The target is RRP45, a subunit of the eukaryotic RNA exosome, and the sequence used here may cover only part of the protein.

Target sequence: MKDTPLSNCERDFLLKAIEEKKRLDGRQTYDYRKIKISFGTDYGCCFVDLGQTRVMAQVSCELVAPKENRPNEGIMFFNIELSPMASPGFEQGRQSELSVKLNRQLERCLRNSKCIDTESLCVVSGEKVWQIRVDVHTLNNDGNLMDAASIAAITALCHFRRPDVSTQGQEVTVYSPEERDPIPLSIYHMPISVSFAFFQQGTYLLVDPCEREERVMDGLLVIAMNKHREICSIQPVESVDLQSPCHRTESQL

The site is a broad, largely hydrophobic surface made of strands, a helix and the loops around them. The binder is a 67-residue miniprotein.

Starting design: MLEEVEIDIKLTKIPSSKPNEPVEKIVFKLFKGASEERRRKFVEVIFAIFDLLNDSLEIVRRFLRRQ

Backbone model:
């Protein structure tokens, strides 16, 4: 197969299939690819397969001084790493732009939702709190990294357990798992993201786009919600202009 | 011991649901060129997908709590 400088033939073929409500992998419009969640041997490690997209989330913790304006709250860090081994397109410059978008959206999903009880991470107010770090590593990119990362991060947080601690005055004792059972995090709810790809200026849409579909989409709508239908974030793709009516023969969801 | 969970999300029927005003406002803003019926249908699709996915992940959470 030859890509032309315009790439119009491949684009037209993919868009025509979408107009006919056909996806090249046989899915219906609102079907996810199969989701497989696997757990590592250590707490806080999980793998998520979303079709051929594969990510790994790993949660770690460390005792640190709290932020000055939040002396009784733990600290959360979220990171998504895009590895060149996961996709040839993950080069420094372009990778940095996608990396920034994914990291910002993951932080909005998990931090803005207040799903983690950060006060429960305080050990000695003003002195010692838990810093929890969630690292998501991309292992293979076949599209929709956002949804895969979102599932991996929240699942890894649910899987994670921190060391038990005790305090005597300001002295903190951190127990090994053989001394005391490690403690699961206090999690209020599980926000996750769902991504919709838009085509033909919003005339057509699909859930869970694969990489080929992402190459021809006009934009992405990412919604993060929990089971109580509380919105944690909604991020429209600014490059998509949905205001223009289309006079196509048929426009369907 | 390492375990796996598989989740299949497929919409065969979209149930009617009570609208959620914030999601509805965003969808109506994004789809100004679409009919009100299409916008409401998409809102229902959004909730149907989230219901299935959140329910599946809640089961996973309960499993993880039992060790």
């Amino acid at each position: 197969m030859k890509d032309t400088p315009l790439s119009n033939c491949e684009r037209d073929f993919l868009l025509k299939a979408i107009e006919e409500k056909k996806r090249l992998d046989g899915r219906q419009t609102y079907d996810y690819r199969k989701i497989k969640i696997s757990f590592g041997t250590d707490y806080g490690c999980c793998f998520v397969d979303l079709g051929q997209t594969r990510v790994m989330a790993q949660v770690s913790c460390e005792l640190v001084a709290p932020k000055e304006n939040r002396p009784n709250e733990g600290i959360m860090f979220f990171n998504i790493e895009l590895s060149p081994m996961a996709s040839p397109g993950f080069e420094q410059g372009r990778q940095s732009e996608l990396s920034v978008k994914l990291n910002r959206q993951l932080e909005r999903c998990l931090r803005n939702s207040k799903c983690i009880d950060t006060e429960s991470l305080c050990v000695v107010s003003g002195e010692k709190v838990w810093q929890i770090r969630v690292d998501v590593h991309t292992l293979n990119n076949d599209g929709n990294l956002m949804d895969a990362a979102s599932i991996a991060a929240i699942t890894a947080l649910c899987h994670f357990r921190r060391p038990d601690v005790s305090t005597q005055g300001q002295e903190v004792t951190v127990y090994s798992p053989e001394e005391r059972d490690p403690i699961p995090l206090s999690i209020y709810h599980m926000p996750i993201s769902v991504s919709f790809a838009f085509f033909q200026q919003g005339t057509y849409l699909l859930v869970d786009p694969c990489e080929r579909e992402e190459r021809v989409m006009d934009g992405l709508l990412v919604i993060a919600m929990n089971k109580h239908r509380e919105i944690c974030s909604i991020q429209p793709v600014e490059s998509v202009d949905l205001q223009s009516p289309c006079h196509r023969t048929e426009s369907q969801l | 011991m390492l375990e796996e969970v598989e989740i299949d999300i497929k919409l065969t029927k979209i149930p009617s649901s009570k609208p959620n005003e914030p999601v509805e406002k965003i969808v109506f803003k994004l789809f100004k060129g679409a009919s009100e019926e299409r916008r409401r249908k998409f809102v229902e699709v959004i909730f149907a997908i989230f219901d299935l996915l959140n329910d599946s992940l809640e089961i996973v959470r309960r499993f993880l709590r039992r060790q």

At the start, the binder's strand pairs backbone to backbone with the target stretch from Y32 to F39. Its first helix lies against target L221, I231 and I234, and its second runs across target F196, V194 and I192 toward C158 and H159. Nothing here was tested at the bench: the structures and all changes in binding are computed. Each mutant is made from the current lead, the best design so far, and compared with it. Edits always refer to binder residues.

R38K leaves the modelled interaction about the same. In the second helix, R38 hydrogen-bonds to target S251 and the backbone of G202 and T203, whereas the lysine only grazes E250. Those bonds apparently contribute little overall, and the starting design remains the lead.

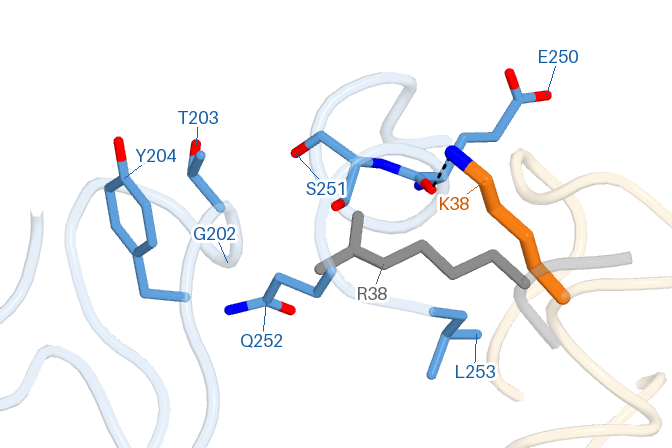
R38K near target G202, T203, E250 and S251, with the old side chain gray, the new one orange and target residues blue. Throughout, dashed lines are the polar contacts of just the one model drawn; a bond that most other predictions lack is treated as absent in the text.

F50M is predicted to bind better. Midway along the second helix, F50 lies on target I192, V194, I223, A224 and M225. Methionine keeps V194, I223 and M225, gives up the others and reaches F196, while binder N54 gains a hydrogen bond to the backbone of target K227. A flexible chain may fit this strand surface more easily than a rigid ring. This mutant becomes the current lead.

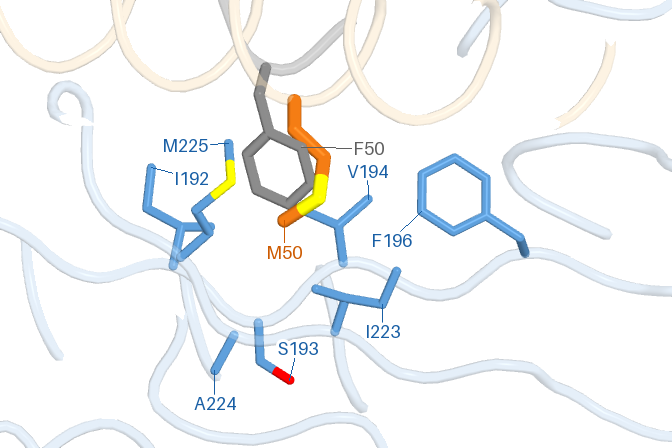
F50M among target I192, V194, F196, I223 and M225.

With V23F, the modelled interaction gets weaker. V23, in the first helix, only brushes target I223, I231 and I234, and phenylalanine packs against all of them. The added contact does not explain the loss, though a bulky ring could be awkward to accommodate here. The lead keeps valine.

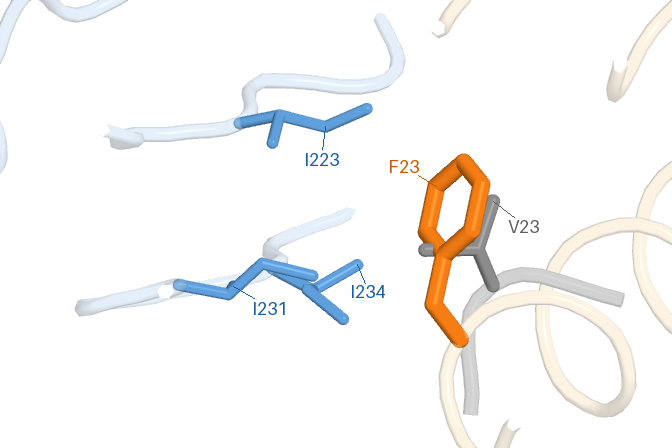
V23F beside target I223, I231 and I234.

The combination I26V, G33A and R38M performs on a par with the lead in silico and is not adopted. In the first helix, the shorter V26 still touches target L221 and I234 but no longer P236. Loop residue 33 trades a backbone hydrogen bond with target Q201 for packing on T203, and M38 has no stable contact. As with R38K, the arginine looks dispensable.

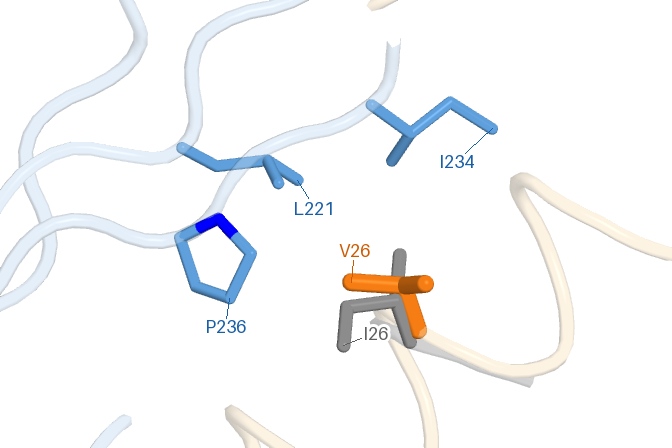
I26V with target L221, I234 and P236.

E4A, D8E and M50Q together make no appreciable difference to predicted binding. On the strand, A4 touches target K36 as well as S38, and E8 loses the aspartate's faint contact with K34. Q50 keeps target V194 and M225, loses F196 and hydrogen-bonds to the backbone of I223. Position 50 may therefore accept a flexible polar chain that finds a partner, although the other edits could mask a cost. The lead is unchanged.

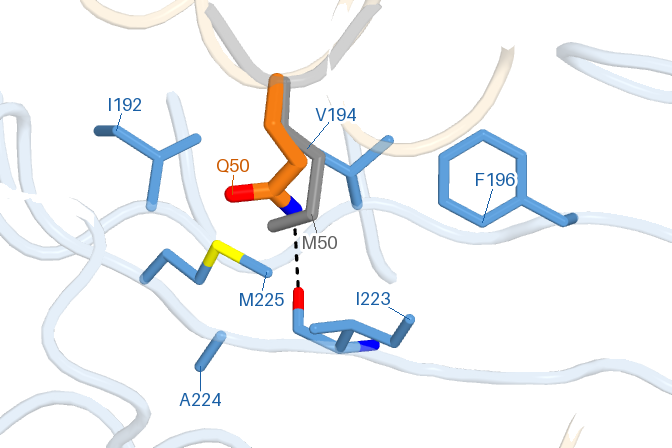
M50Q with target V194, F196, I223 and M225.

A mutant carrying I9D, I26V and F31L underperforms in silico. I9 packs on target Y32 and pairs with its backbone; aspartate does neither, and the pairing of binder E3, V5 and I7 disappears too. V26 holds only target I234, and loop residue L31 keeps F198, G202 and L205 but loses Y204. A charge that unzips the strand is a plausible cause, but the edits are not separated, and none is kept.

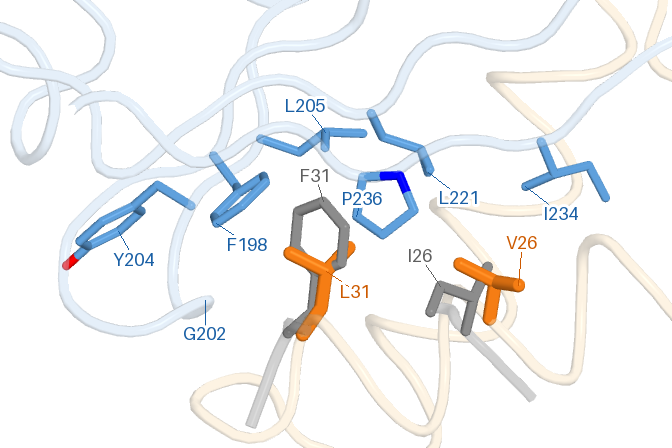
F31L and I26V near target F198, Y204, L205, L221 and I234.

E4Q is predicted to bind far worse. This strand residue goes from packing on target S38 to hydrogen-bonding with it, while farther away binder F31 loses target G202, M50 loses F196 and N54 loses its bond to K227. Removing a negative charge near target K36 might matter, but the earlier mutant containing E4A removed it without penalty. The contacts leave so large a drop unexplained, and E4 stays.

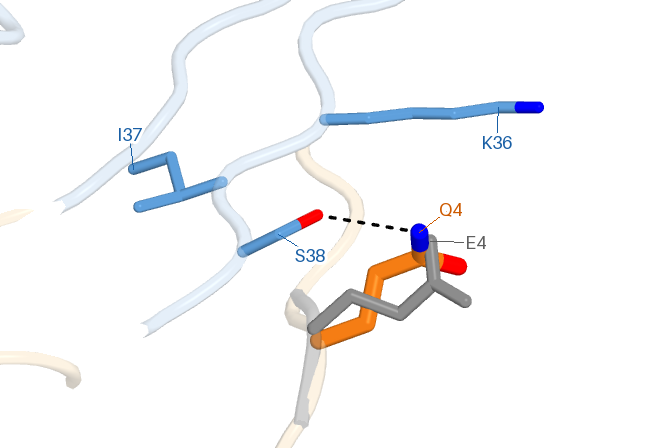
E4Q beside target K36, I37 and S38.

After F47Y, the modelled interaction is essentially unchanged. From the second helix, F47 lies on target M225, R229 and I231, and tyrosine retains M225 and R229. This partly polar spot seems to accept a hydroxyl without rewarding it, so the lead keeps phenylalanine.

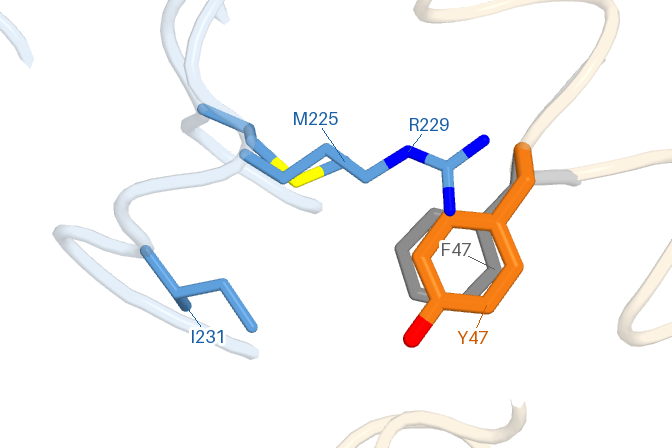
F47Y against target M225, R229 and I231.

F31Y weakens the modelled interaction and is dropped. In the loop between the helices, F31 nestles against target F198, G202, Y204 and L205. Tyrosine holds only F198 and L205, and its hydroxyl finds no hydrogen bond with the target. The likely reading is that this mostly nonpolar niche suits a plain ring.

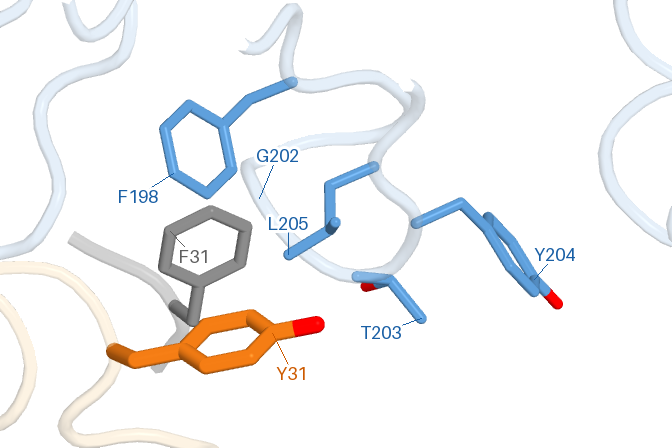
F31Y among target F198, G202, Y204 and L205.

L57R underperforms the lead by a wide margin in silico. L57, in the second helix, packs on target I151 and I192. With arginine the model cannot place the binder reliably, so there are no new contacts to interpret. Pushing a long, charged side chain between these isoleucines is probably costly, and leucine is retained.

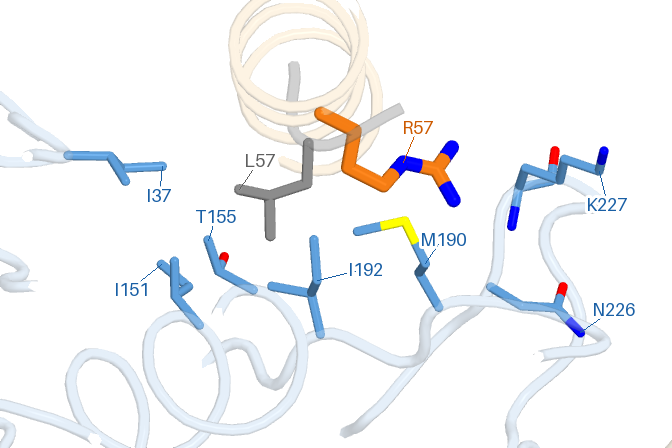
L57R near target I151, T155, M190 and I192.

With M1R, T12R and F42Y, the modelled interaction gets stronger. Loop positions 1 and 12 have no lasting target contact before or after. In the second helix, F42 touches only target L205, whereas tyrosine also packs on Y204 and hydrogen-bonds to the backbone of T203. Binder G33 and A34 gain backbone bonds to target G202. Tyrosine may be securing this edge of the interface, but its share cannot be separated from that of the arginines. All three edits enter the current lead.

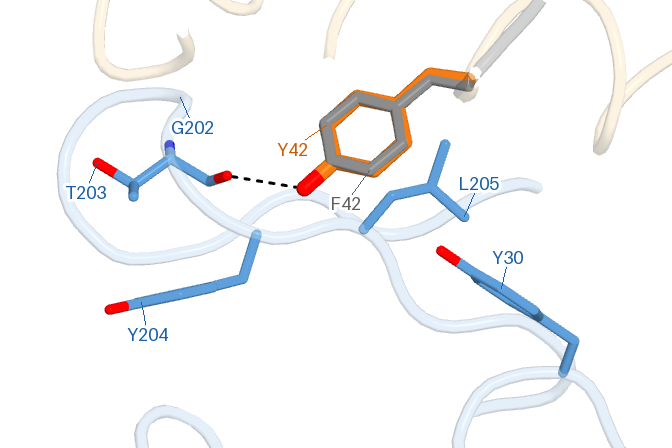
F42Y beside target G202, T203, Y204 and L205.

D8E, L11S and K41Q in combination are predicted to bind worse. E8 again loses the light touch on target K34, and residue 41, in the second helix, skims Y30 either way. In the loop after the strand, S11 still contacts target Y30 and adds hydrogen bonds to D31, but binder K10 loses D31 and I26 loses P236. The new polar bonds may not make up for leucine's larger nonpolar surface, though no single edit can be blamed. The lead stands.

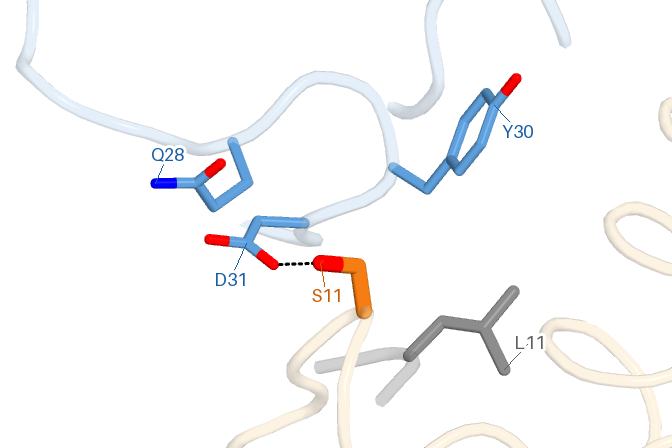
L11S near target Q28, Y30 and D31.

The mutant with K32D, V45E and L64F fares much worse in silico and is set aside. Loop residue 32 stays at the fringe of target Q201 and G202. In the second helix, E45 adds a hydrogen bond to target Y30, and F64 touches F39, C158 and H159 just as leucine does. Binder I49 and L53 lose target Y32, however, and the salt bridge from E6 to target K34 breaks. The charge at 45 may disturb the packing around the target tyrosines, but the other edits could also contribute.

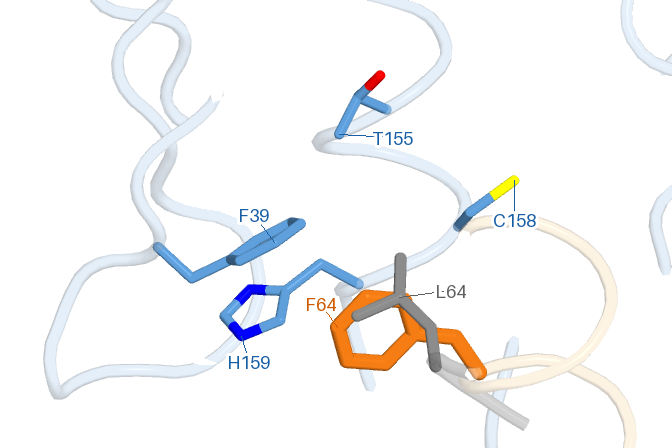
L64F with target F39, C158 and H159.

Predicted binding falls with K10M, F47V and L64G. Loop residue M10 touches target D31 as lysine does. V47 loses hold of target M225, R229 and I231, and G64 loses F39 and hardly reaches C158 and H159. Both substitutions strip away packing surface, and glycine may also loosen the end of the helix, but their effects cannot be told apart. None of the edits is carried forward.

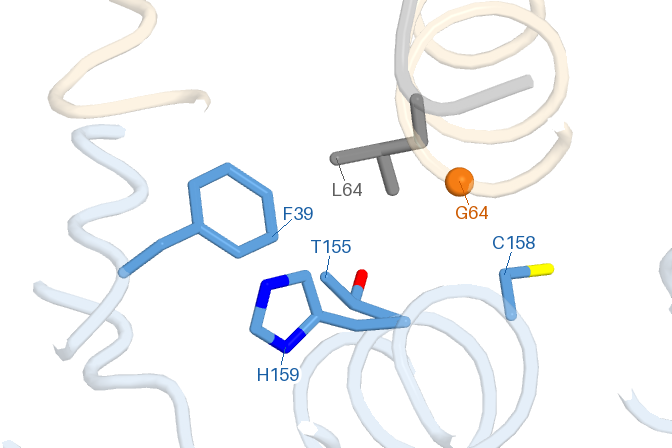
L64G with target F39, T155, C158 and H159.

Y42V underperforms the current lead in silico. Valine gives up the hydrogen bond to target T203 and the packing on Y204, and only just reaches L205. The backbone bonds from binder G33 and A34 to the target's Q201–G202 loop vanish as well. This suggests that Y42, which stays, supports the neighboring loop, though it does not distinguish the ring's role from the hydroxyl's.

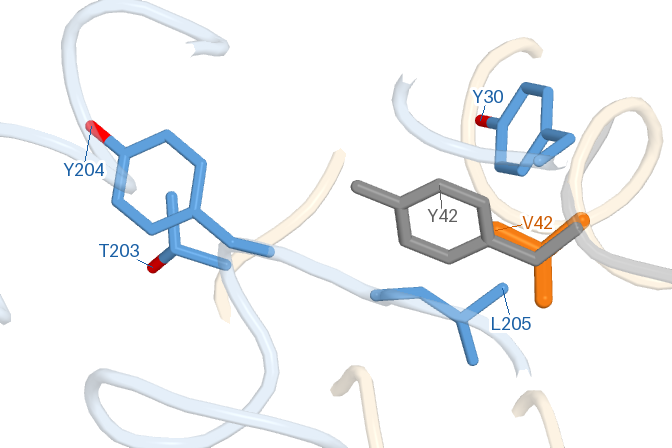
Y42V near target T203, Y204 and L205.

For F47L, predicted binding holds about level. Leucine keeps target R229 but loses M225 and I231, while binder S17 and K18 pick up hydrogen bonds to R229. Taken with F47Y, this suggests that position 47 is fairly forgiving and need not be aromatic. The lead is not replaced.

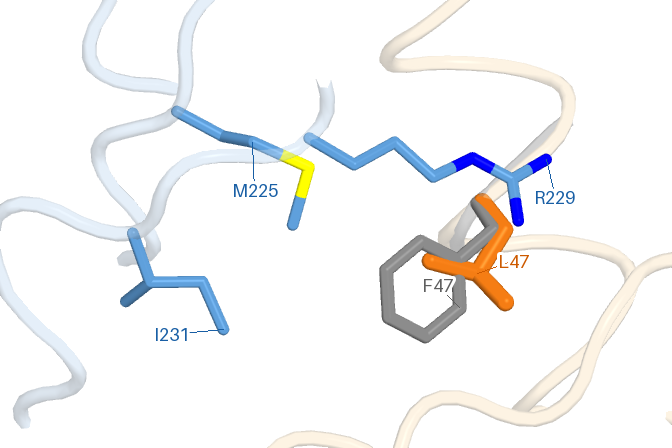
F47L against target M225, R229 and I231.

F31Q makes the modelled interaction far weaker. Glutamine keeps none of the ring's packing on target F198, G202 and L205, and binder I26 and L30 both lose target P236. In line with F31Y, a polar group seems ill suited here, and F31 probably helps seat the adjoining first helix. The edit is not kept.

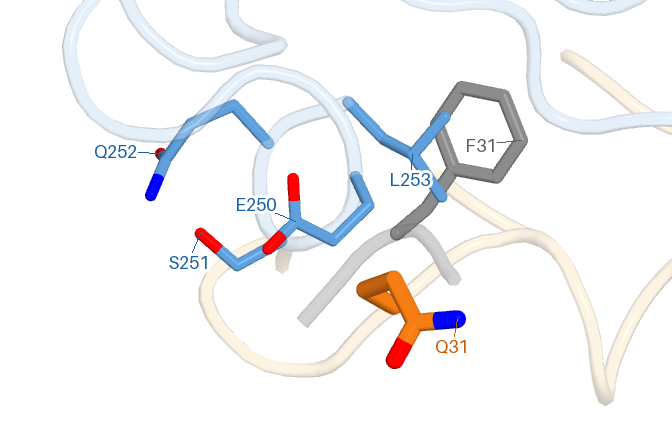
F31Q, with the lead overlaid on the mutant's pose and target E250, S251, Q252 and L253 drawn.

The best design overall carries M1R, T12R, F42Y and F50M. It is predicted to bind far better than the starting design, and its interface is modelled with confidence.

Final design: RLEEVEIDIKLRKIPSSKPNEPVEKIVFKLFKGASEERRRKYVEVIFAIMDLLNDSLEIVRRFLRRQ

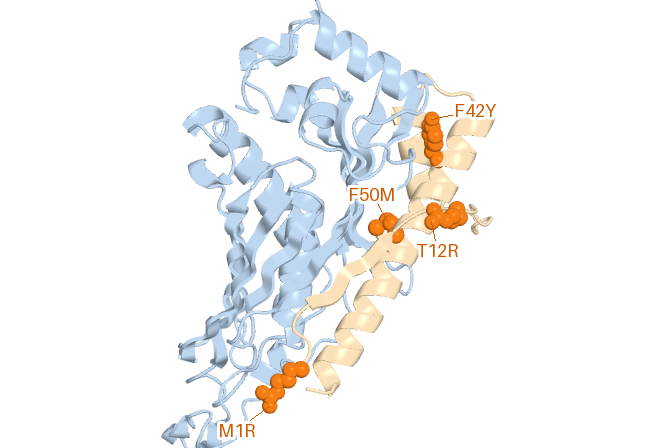
The whole final complex, with the target pale blue, the binder pale orange and side chains that differ from the start as orange spheres.

The predictions favor a binder that pairs its strand with target Y32 to F39 and covers the neighboring hydrophobic surface with well-fitted side chains. Single edits support phenylalanine at binder position 31 against target F198 and L205, leucine at 57 against I151 and I192, and methionine rather than phenylalanine at 50 over V194, F196, I223 and M225. They also favor tyrosine over valine at 42, where it reaches the backbone of target T203. Evidence for keeping binder I9, L11, V45 and L64 is less direct, since it comes from combined edits. Positions 38 and 47 allow more freedom.

The changes to avoid, according to the model, are polar groups at 31, arginine at 57, a bulky ring at 23, a small side chain at 42 and, for unclear reasons, glutamine in place of E4. An extra contact or hydrogen bond does not by itself improve predicted binding, so each edit is best judged by what happens across the whole interface.